The target was a high-potential iron-sulfur protein from Pseudomonadota, or possibly one domain of it. Proteins of this family are small electron carriers.

Target sequence: MNNINRRNFFKISAGAVIGMTVGGVSLRAFAAEPVKLDDPLAAAMKYTHKSEKADQKCANCNLIQGEDGQEWRPCAIFPGKLVAAEGWCSAWVKKV

The site consisted mostly of loops, with a helical patch at L41, A44 and M45. It combined nonpolar residues such as F30, L63, I77 and P79 with the polar N62, Q65 and S90.

The binder was an antibody Fv, starting from these sequences: VH: DVQLKQSGPGLVQPSQSLSITCTVSGFSLKKYLIHWVRQSPGKGLEWLGVIFPNGQTLYNAAFISRLTISKDNSKSQVFFKMNSLQANDTGIYYCGRRYYISSLDYWGQGTSVTVSS VL: DIQMTQTTSSLSASLGDRVTISCRASQDIGRFLNWYQQKPDGTVKLLIYYASKLFSGVPSRFSGSGSGTDYSLTISNLEQEDIATYFCQQGSSYPLTFGGGTKLEIK

Folding the sequences together gives this model.
């Protein structure tokens, strides 16, 4: 059992929501930033912005939220953050 | 139908451990996060931790030294264990299923816990 | 940690009334704000998620609004079954945190 994430409660960055300037208007409704790869929860979940799995990516994961087709979307794993639709993490599970 | 059913003791002596089992139906623990929340007179509702579909956990820092959450996917059970209970741990303990935007859509019925000597 | 404040701890109203319950966050939570109803028997149900979205099966007399740090839950046409305690909860970051609750009673 990996307990690293129990001790890494993060401040929400005041920085710009970078993915929304590329991904379109619908992402503005989720005033949030992309998850950073060095985020300890992201590291523990082996999150990456570009999946190396043939048919597993955030866009087809059961935990993905927000509007289909957007490049950056909310995910149940990372409250208040956006994941890349082409990304992946070790909690990936096929969408029902 | 989605259901979370809790079991576990109501009366616990100081310094002893609390164990609660949350048995789920109508969905798979392989696809959903389960959170634990308690309600106490002194602190109201407090988030205690979460277990992810892949079995990893995240705990509230205040409870990290004495709380363990685990599960058995094949039995549809999530296990909550907290050590070294004291009087201020008295309250109602809930398991809840994660829904959209960090909400909890279905909650267990609650387990009332009284810590007394 | 993000602190959630419900300044009104209890509220009395009459059947048919419109009531508004306020919730304030210690920082901008980006509309990641959820509302729950806790019945006297301890049963908890999700009412509203993402500030204003009505959860399935919840009567339309419930509505939510707000952005930034200030949020509210409105119950129109109050019914006897609405006797409960109402909690807000932020979902912007871990640890997830709750308001202190507003107990609603019908007089």
């Amino acid at each position: 059992m990996n307990n690293i994430n129990r001790r890494n409660f993060f401040k929400i960055s005041a920085g710009a929501v970078i993915g929304m300037t590329v991904g379109g208007v619908s992402l503005r409704a989720f005033a949030a930033e992309p998850v950073k790869l060095d985020d300890p929860l992201a590291a523990a979940m082996k999150y990456t912005h570009k999946s190396e799995k043939a048919d597993q990516k955030c866009a087809n994961c059961n935990l993905i939220q927000g509007e289909d087709g957007q490049e950056w979307r909310p995910c149940a794993i990372f409250p208040g953050k956006l994941v890349a639709a082409e990304g992946w993490c070790s909690a990936w599970v096929k969408k029902v | 139908d989605v259901q979370l059913k809790q079991s576990g003791p109501g009366l616990v002596q100081p310094s002893q451990s609390l164990s609660i089992t949350c048995t789920v139906s109508g969905f798979s623990l392989k696809k959903y996060l389960i959170h634990w929340v308690r309600q106490s007179p002194g602190k109201g509702l407090e988030w205690l931790g979460v277990i992810f579909p892949n079995g990893q956990t995240l705990y509230n820092a205040a409870f990290i030294s004495r709380l363990t959450i685990s599960k058995d996917n094949s039995k549809s059970q999530v296990f909550f264990k907290m050590n070294s209970l004291q009087a201020n741990d008295t309250g109602i303990y809930y398991c809840g299923r994660r829904y959209y935007i960090s909400s909890l859509d279905y909650w267990g019925q609650g387990t009332s816990v009284t810590v007394s000597s | 940690d993000i602190q959630m404040t419900q300044t009104t701890s209890s509220l009395s109203a009459s059947l048919g009334d419109r009531v508004t319950i306020s919730c304030r966050a210690s920082q901008d939570i980006g509309r990641f704000l959820n509302w729950y109803q806790q019945k006297p028997d301890g049963t908890v149900k999700l009412l509203i998620y993402y500030a204003s979205k009505l959860f399935s099966g919840v009567p339309s007399r419930f509505s939510g609004s707000g952005s930034g740090t200030d949020y509210s839950l409105t119950i129109s046409n109050l019914e006897q079954e609405d006797i409960a305690t109402y909690f807000c909860q932020q979902g912007s970051s871990y640890p997830l945190t709750f308001g202190g609750g507003t107990k609603l009673e019908i007089k």

Binder residues are marked VH or VL and numbered sequentially along each chain, while unmarked residues belong to the target. Each candidate carried one replacement and was compared with the baseline, the best design up to that point. The structures and binding effects, however plausible, were all computed and never measured.

## VL G91W

Replacing VL G91 in CDR-L3 with tryptophan was predicted to weaken binding. The glycine had only grazed P79 and G80. The tryptophan formed a backbone hydrogen bond with G80, and VH Q56 gained a bond to S90, but the pose shifted. The added bonds did not explain the outcome; perhaps the large ring was hard to accommodate.

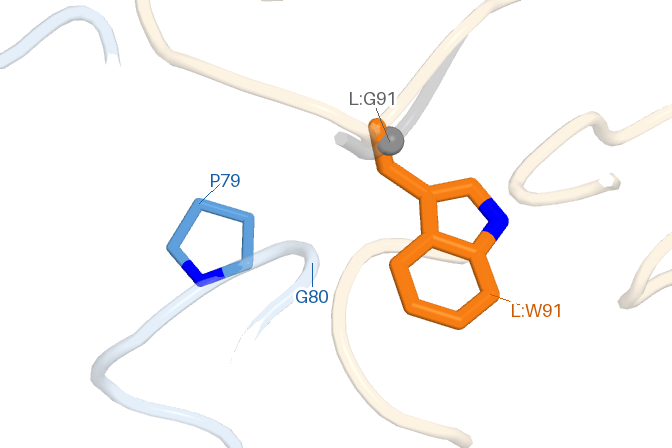
VL G91W near P79 and G80, with the old binder laid onto the new pose, the old residue in gray, the new in orange and the target's residues in blue. Here and below, any dashes link polar atoms that lie close in one sampled model; the description keeps to bonds found in a majority of the models.

## VH Y100L

With VH Y100L in CDR-H3, predicted affinity decreased sharply. Leucine lay against Q65 as tyrosine had, but the pose moved. VH I101 lost its backbone hydrogen bond to Q65 and VH F52 left L41, although VH N54 gained a bond to the S90 backbone. A short, branched side chain may have supported the loop poorly.

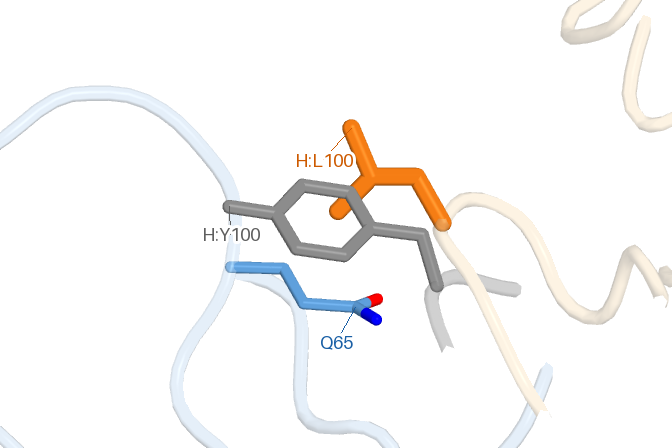
VH Y100L beside Q65.

## VL Y94D

The CDR-L3 replacement VL Y94D was far inferior by the score. Aspartate kept the tyrosine's contact with P79, but the binder shifted and VH I101 came away from F30. A small, charged group was probably a poor substitute for an aromatic face against proline's nonpolar ring.

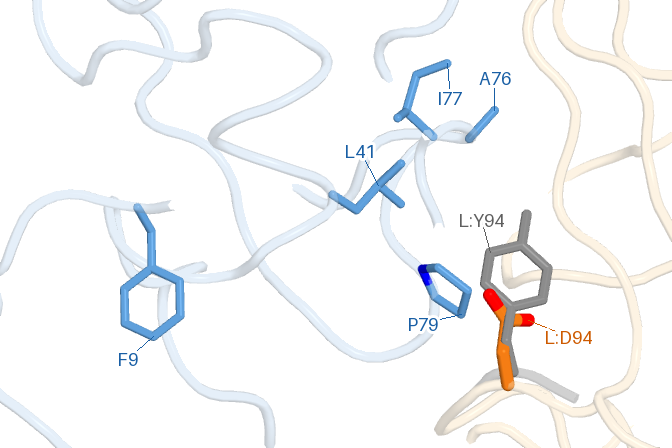
VL Y94D with F9, L41, A76, I77 and P79.

## VH Y100G

The predicted effect of VH Y100G was strongly negative. Where tyrosine had rested on Q65, glycine only brushed Q65 and A76. In the altered pose VH I101 gained packing against Q65 and P74 but, as with leucine, lost its backbone bond to Q65. Removing the side chain may have left the loop too flexible to hold that bond.

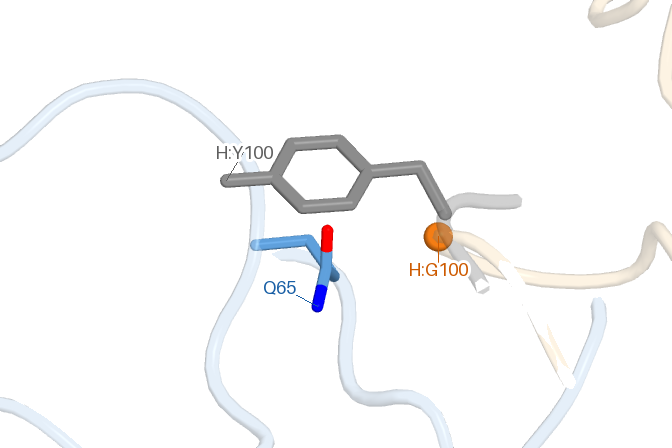
VH Y100G next to Q65.

## VH R98Q

VH R98Q, in CDR-H3, was expected to enhance affinity and became the baseline. Arginine had both packed against A76 and hydrogen-bonded to its backbone, and glutamine kept only the bond. The pose adjusted, and VH N54 gained a bond to the S90 backbone. Arginine's length or positive charge may have been a burden here.

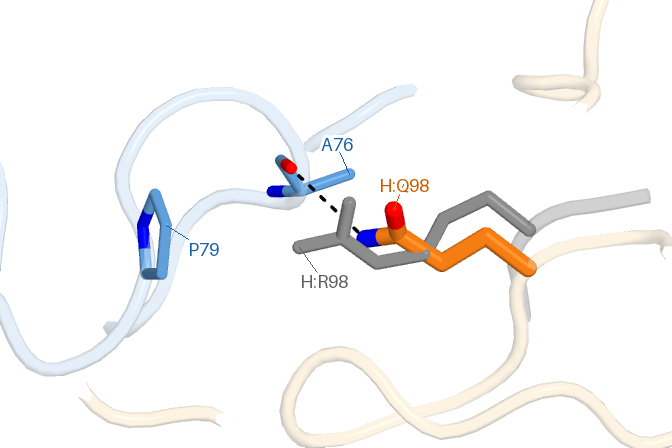
VH R98Q alongside A76 and P79.

## VL Y94Q

Predicted affinity decreased with VL Y94Q. In the new baseline the tyrosine touched both L41 and P79, whereas glutamine reached only P79. The pose changed, and VH I101 again lost F30. A neutral polar side chain apparently could not replace the ring's broad surface either.

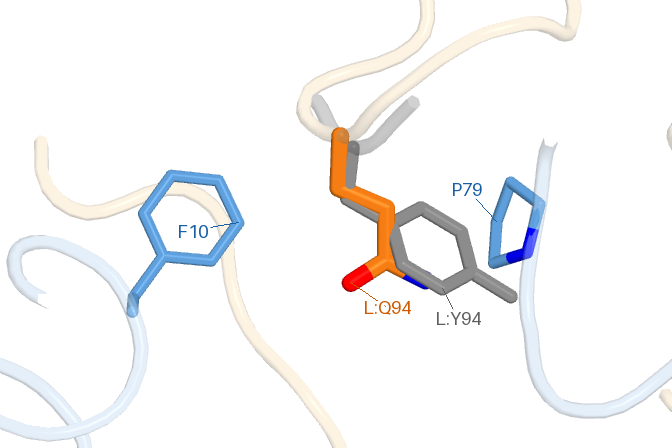
VL Y94Q with F10 and P79, the old binder laid onto the new pose.

## VH S102N

The CDR-H3 candidate VH S102N was predicted to weaken binding greatly. Serine had lightly touched P79, and asparagine added only a faint contact with A76, yet the interface rearranged. VH L33 moved from A76 to I77, VH I101 traded packing on F30 for Q65, and VH P53 left L63, while VH L58 picked up F10. This suggested little room for a larger side chain.

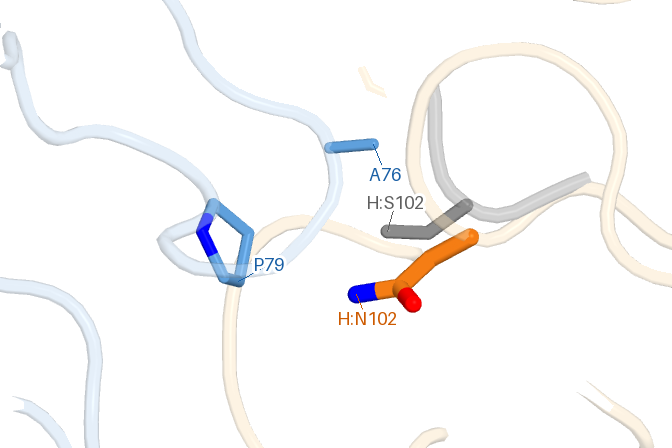
VH S102N near A76 and P79, with the old binder superimposed on the new pose.

## VL G30D

VL G30D, in CDR-L1, was inferior by the score. Aspartate packed against A31, which glycine had scarcely reached, but the pose shifted and VH I101 lost F30. Alanine's methyl group offers a carboxylate no polar partner, so the closer contact was probably worth little.

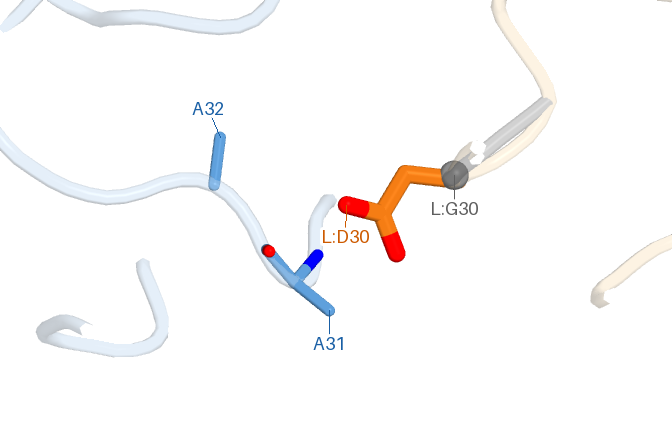
VL G30D by A31 and A32, with the old binder laid onto the new pose.

## VH Y100F

VH Y100F left predicted affinity about the same, and the baseline stood. Phenylalanine kept the tyrosine's packing against Q65 and also reached F30. The hydroxyl therefore seemed dispensable, with the ring alone providing support that leucine and glycine had not.

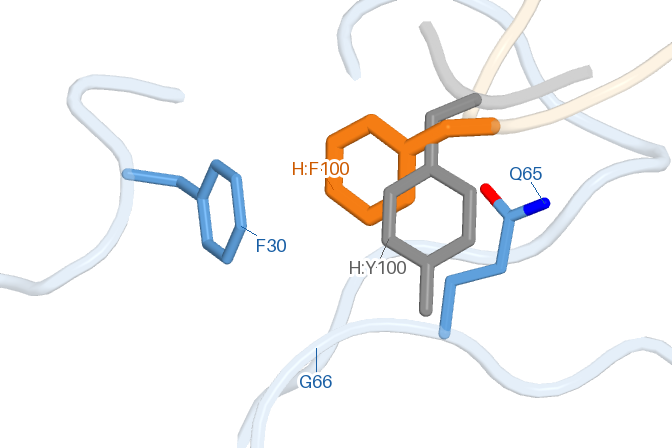
VH Y100F among F30, Q65 and G66.

## VL Y94G

The candidate with VL Y94G was far inferior by the score. Glycine removed the ring that had spanned L41 and P79, and the complex could not be modelled reliably, leaving the new contacts unknown. With that caveat, it agreed with the aspartate and glutamine candidates in suggesting that the ring helped seat the binder.

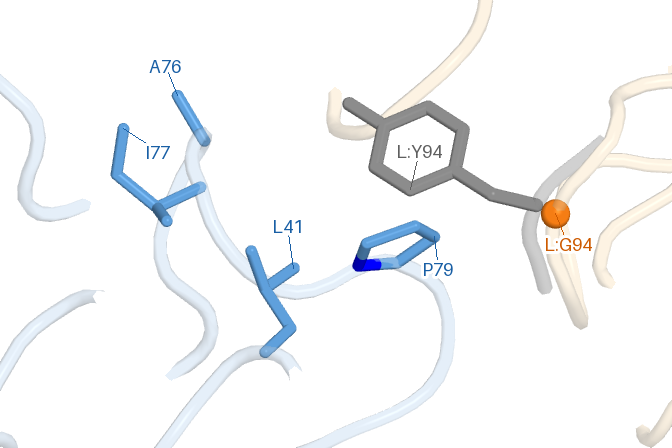
VL Y94G laid onto the earlier design's pose, with L41, A76, I77 and P79.

## VH Q56M

The predicted effect of VH Q56M, in CDR-H2, was roughly neutral, so it was not kept. Glutamine had packed against M45 and hydrogen-bonded to S90, while methionine packed against A44 and M45. VH N54 also lost its bond to the S90 backbone, and VL Y94 left L41. Extra nonpolar contact with the helix may have offset these losses.

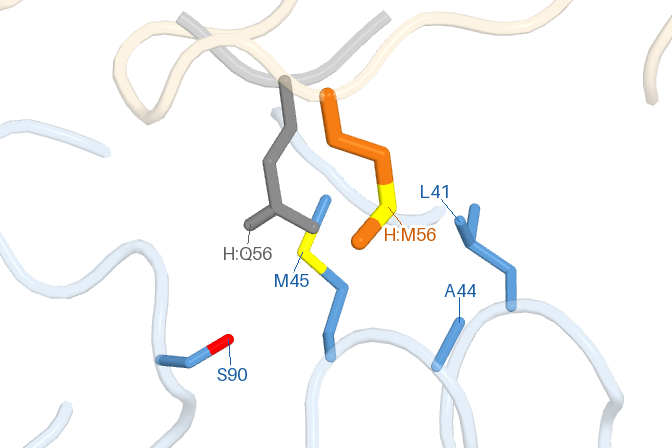
VH Q56M with L41, A44, M45 and S90.

## VL G91Y

VL G91Y was expected to reduce affinity substantially. Tyrosine made no more contact with P79 and G80 than glycine had, and the pose moved. VH L33 lost A76 and VH I101 exchanged F30 for P79, although VH Q56 gained a bond to the A44 backbone. As with tryptophan, bulk here seemed to displace the binder.

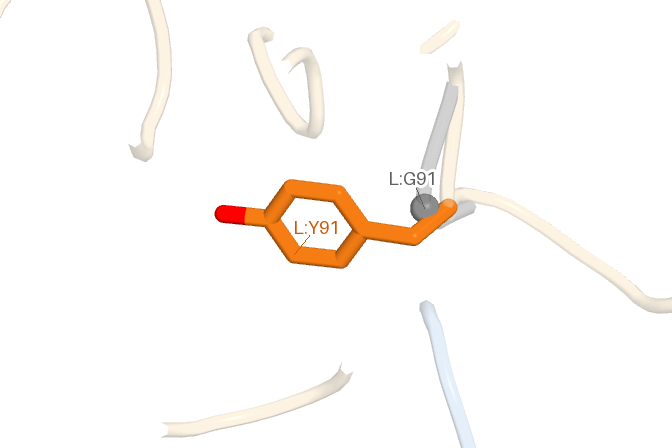
VL G91Y, with the old binder laid onto the new pose and no target residue near enough to draw.

## VH L58V

Predicted affinity increased with VH L58V in CDR-H2, and this replacement was carried forward. Leucine had made no consistent contact with the target, and valine only skimmed L41. Such a light touch did not explain the gain, though the shorter side chain may have fitted the edge of the interface better.

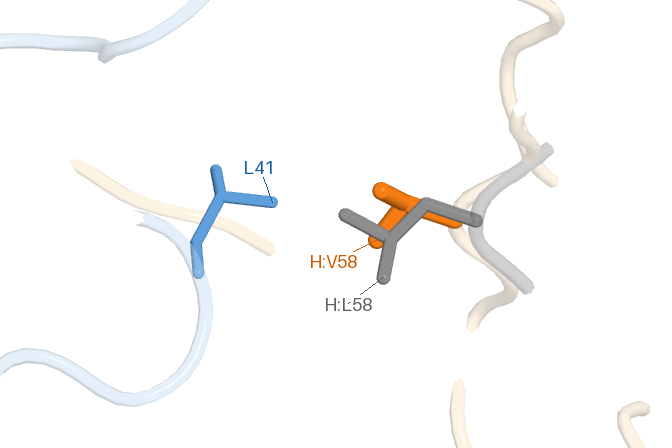
VH L58V near L41.

## VH L33F

In CDR-H1, VH L33F had a strongly negative predicted effect. Leucine had rested on A76, and phenylalanine extended that contact to L63 and I77. However, VH K31 lost both its packing and its backbone bond with N62, and VH P53 lost L63. The ring probably won its extra surface by crowding its neighbors off the target.

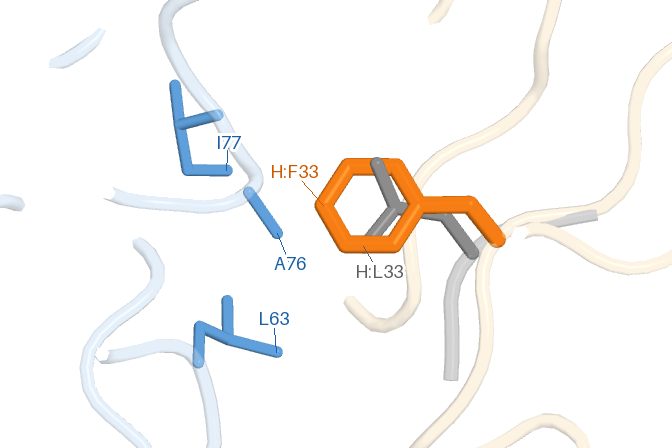
VH L33F against L63, A76 and I77.

## VH Q98D

VH Q98D was superior by the score and joined VH L58V in the baseline. Aspartate gave up the glutamine's bond to the A76 backbone and only brushed Q65 and A76. VH Y99 lost its backbone bond to Q65, but VH Y100 gained a bond to the G66 backbone and VH Q56 gained one to S90. Both steps from arginine made the side chain shorter and less positive, so either property could have helped, perhaps by letting the loop settle differently.

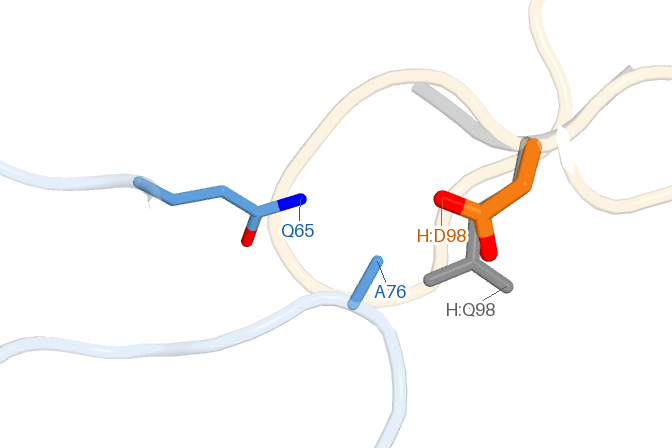
VH Q98D beside Q65 and A76.

## VL S93D

VL S93D, in CDR-L3, made no clear difference to predicted binding and was not retained. Serine and aspartate both sat at the fringe of P79. VL Y94 gained a hydrogen bond to the I77 backbone while VH Q56 lost its bond to S90, changes that may have cancelled out.

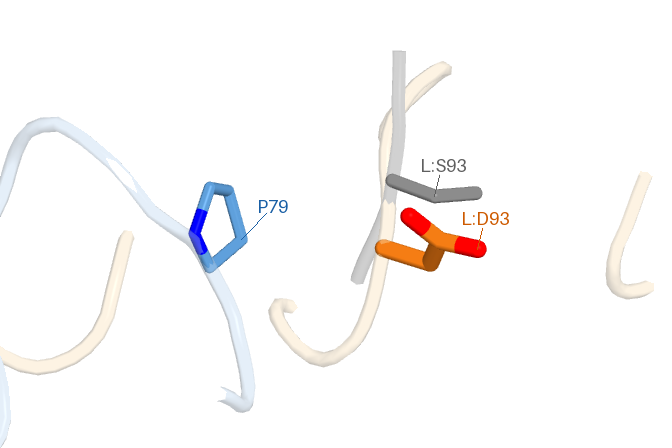
VL S93D next to P79.

## VL Y50G

Predicted affinity held about steady with VL Y50G in CDR-L2, leaving the baseline in place. Tyrosine had packed against F30, which glycine hardly reached. The pose shifted and VH I101 lost P74. This ring may have been expendable because other binder side chains also covered F30.

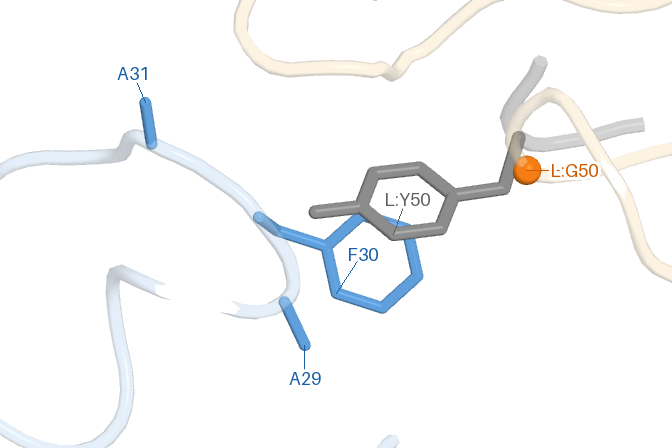
VL Y50G with A29, F30 and A31.

## VH Y100K

VH Y100K was comparable to the baseline by the score and was not adopted. Lysine kept the packing against Q65 but lost the tyrosine's contact with F30 and its bond to the G66 backbone, while VH Y99 regained its backbone bond to Q65. Aromaticity was thus not required in this baseline. Lysine's long chain may have supplied reach that leucine and glycine lacked.

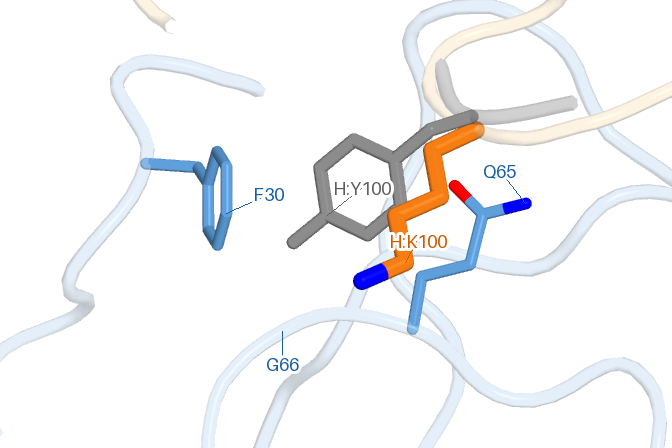
VH Y100K near F30, Q65 and G66.

## The resulting design

The best design differed from the start by VH L58V and VH R98D, the latter reached through glutamine. It was far superior to the start by the score, and its interface was predicted with confidence.

Final sequences: VH: DVQLKQSGPGLVQPSQSLSITCTVSGFSLKKYLIHWVRQSPGKGLEWLGVIFPNGQTVYNAAFISRLTISKDNSKSQVFFKMNSLQANDTGIYYCGRDYYISSLDYWGQGTSVTVSS VL: DIQMTQTTSSLSASLGDRVTISCRASQDIGRFLNWYQQKPDGTVKLLIYYASKLFSGVPSRFSGSGSGTDYSLTISNLEQEDIATYFCQQGSSYPLTFGGGTKLEIK

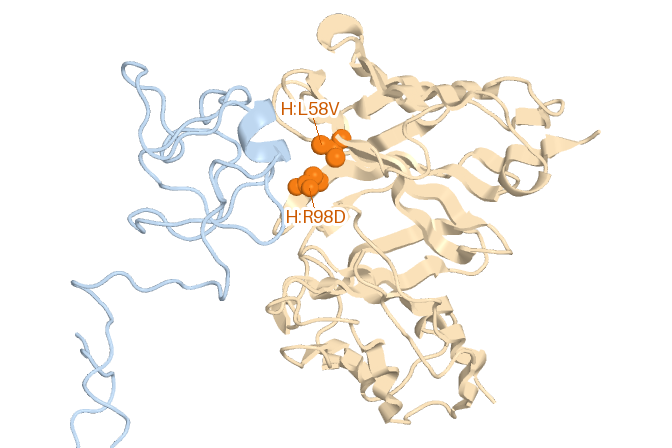
The whole final complex, with the target in pale blue, the binder in pale orange and the side chains that differ from the start as orange spheres.

## What this target wants

The predictions favored nonpolar packing framed by hydrogen bonds to the target's loops. VL Y94 spanned L41 and P79, and its ring outperformed every substitute tried. VH 100 suited a long or aromatic side chain against Q65, meaning tyrosine, phenylalanine or lysine rather than leucine or glycine. VH I101 bonded to Q65 through its backbone and packed against F30, and every candidate that lost either contact fared worse.

Around these, VH F52 covered L41, M45 and I77, VH P53 met L63, VL F32 lay against F30, A32 and G80, and VH K31 and VH N54 bonded to N62 and S90. These were never replaced, so their importance was inferred from the modelled contacts alone.

Elsewhere, the predictions favored compact residues: aspartate at VH 98, valine at VH 58, leucine at VH 33, serine at VH 102, and glycine at VL 30 and VL 91. VH 56, VL 50 and VL 93 each tolerated the one replacement tried. The main thing to avoid was added bulk, especially aromatic rings at VH 33 and VL 91, which tended to disturb existing contacts even when it created new ones.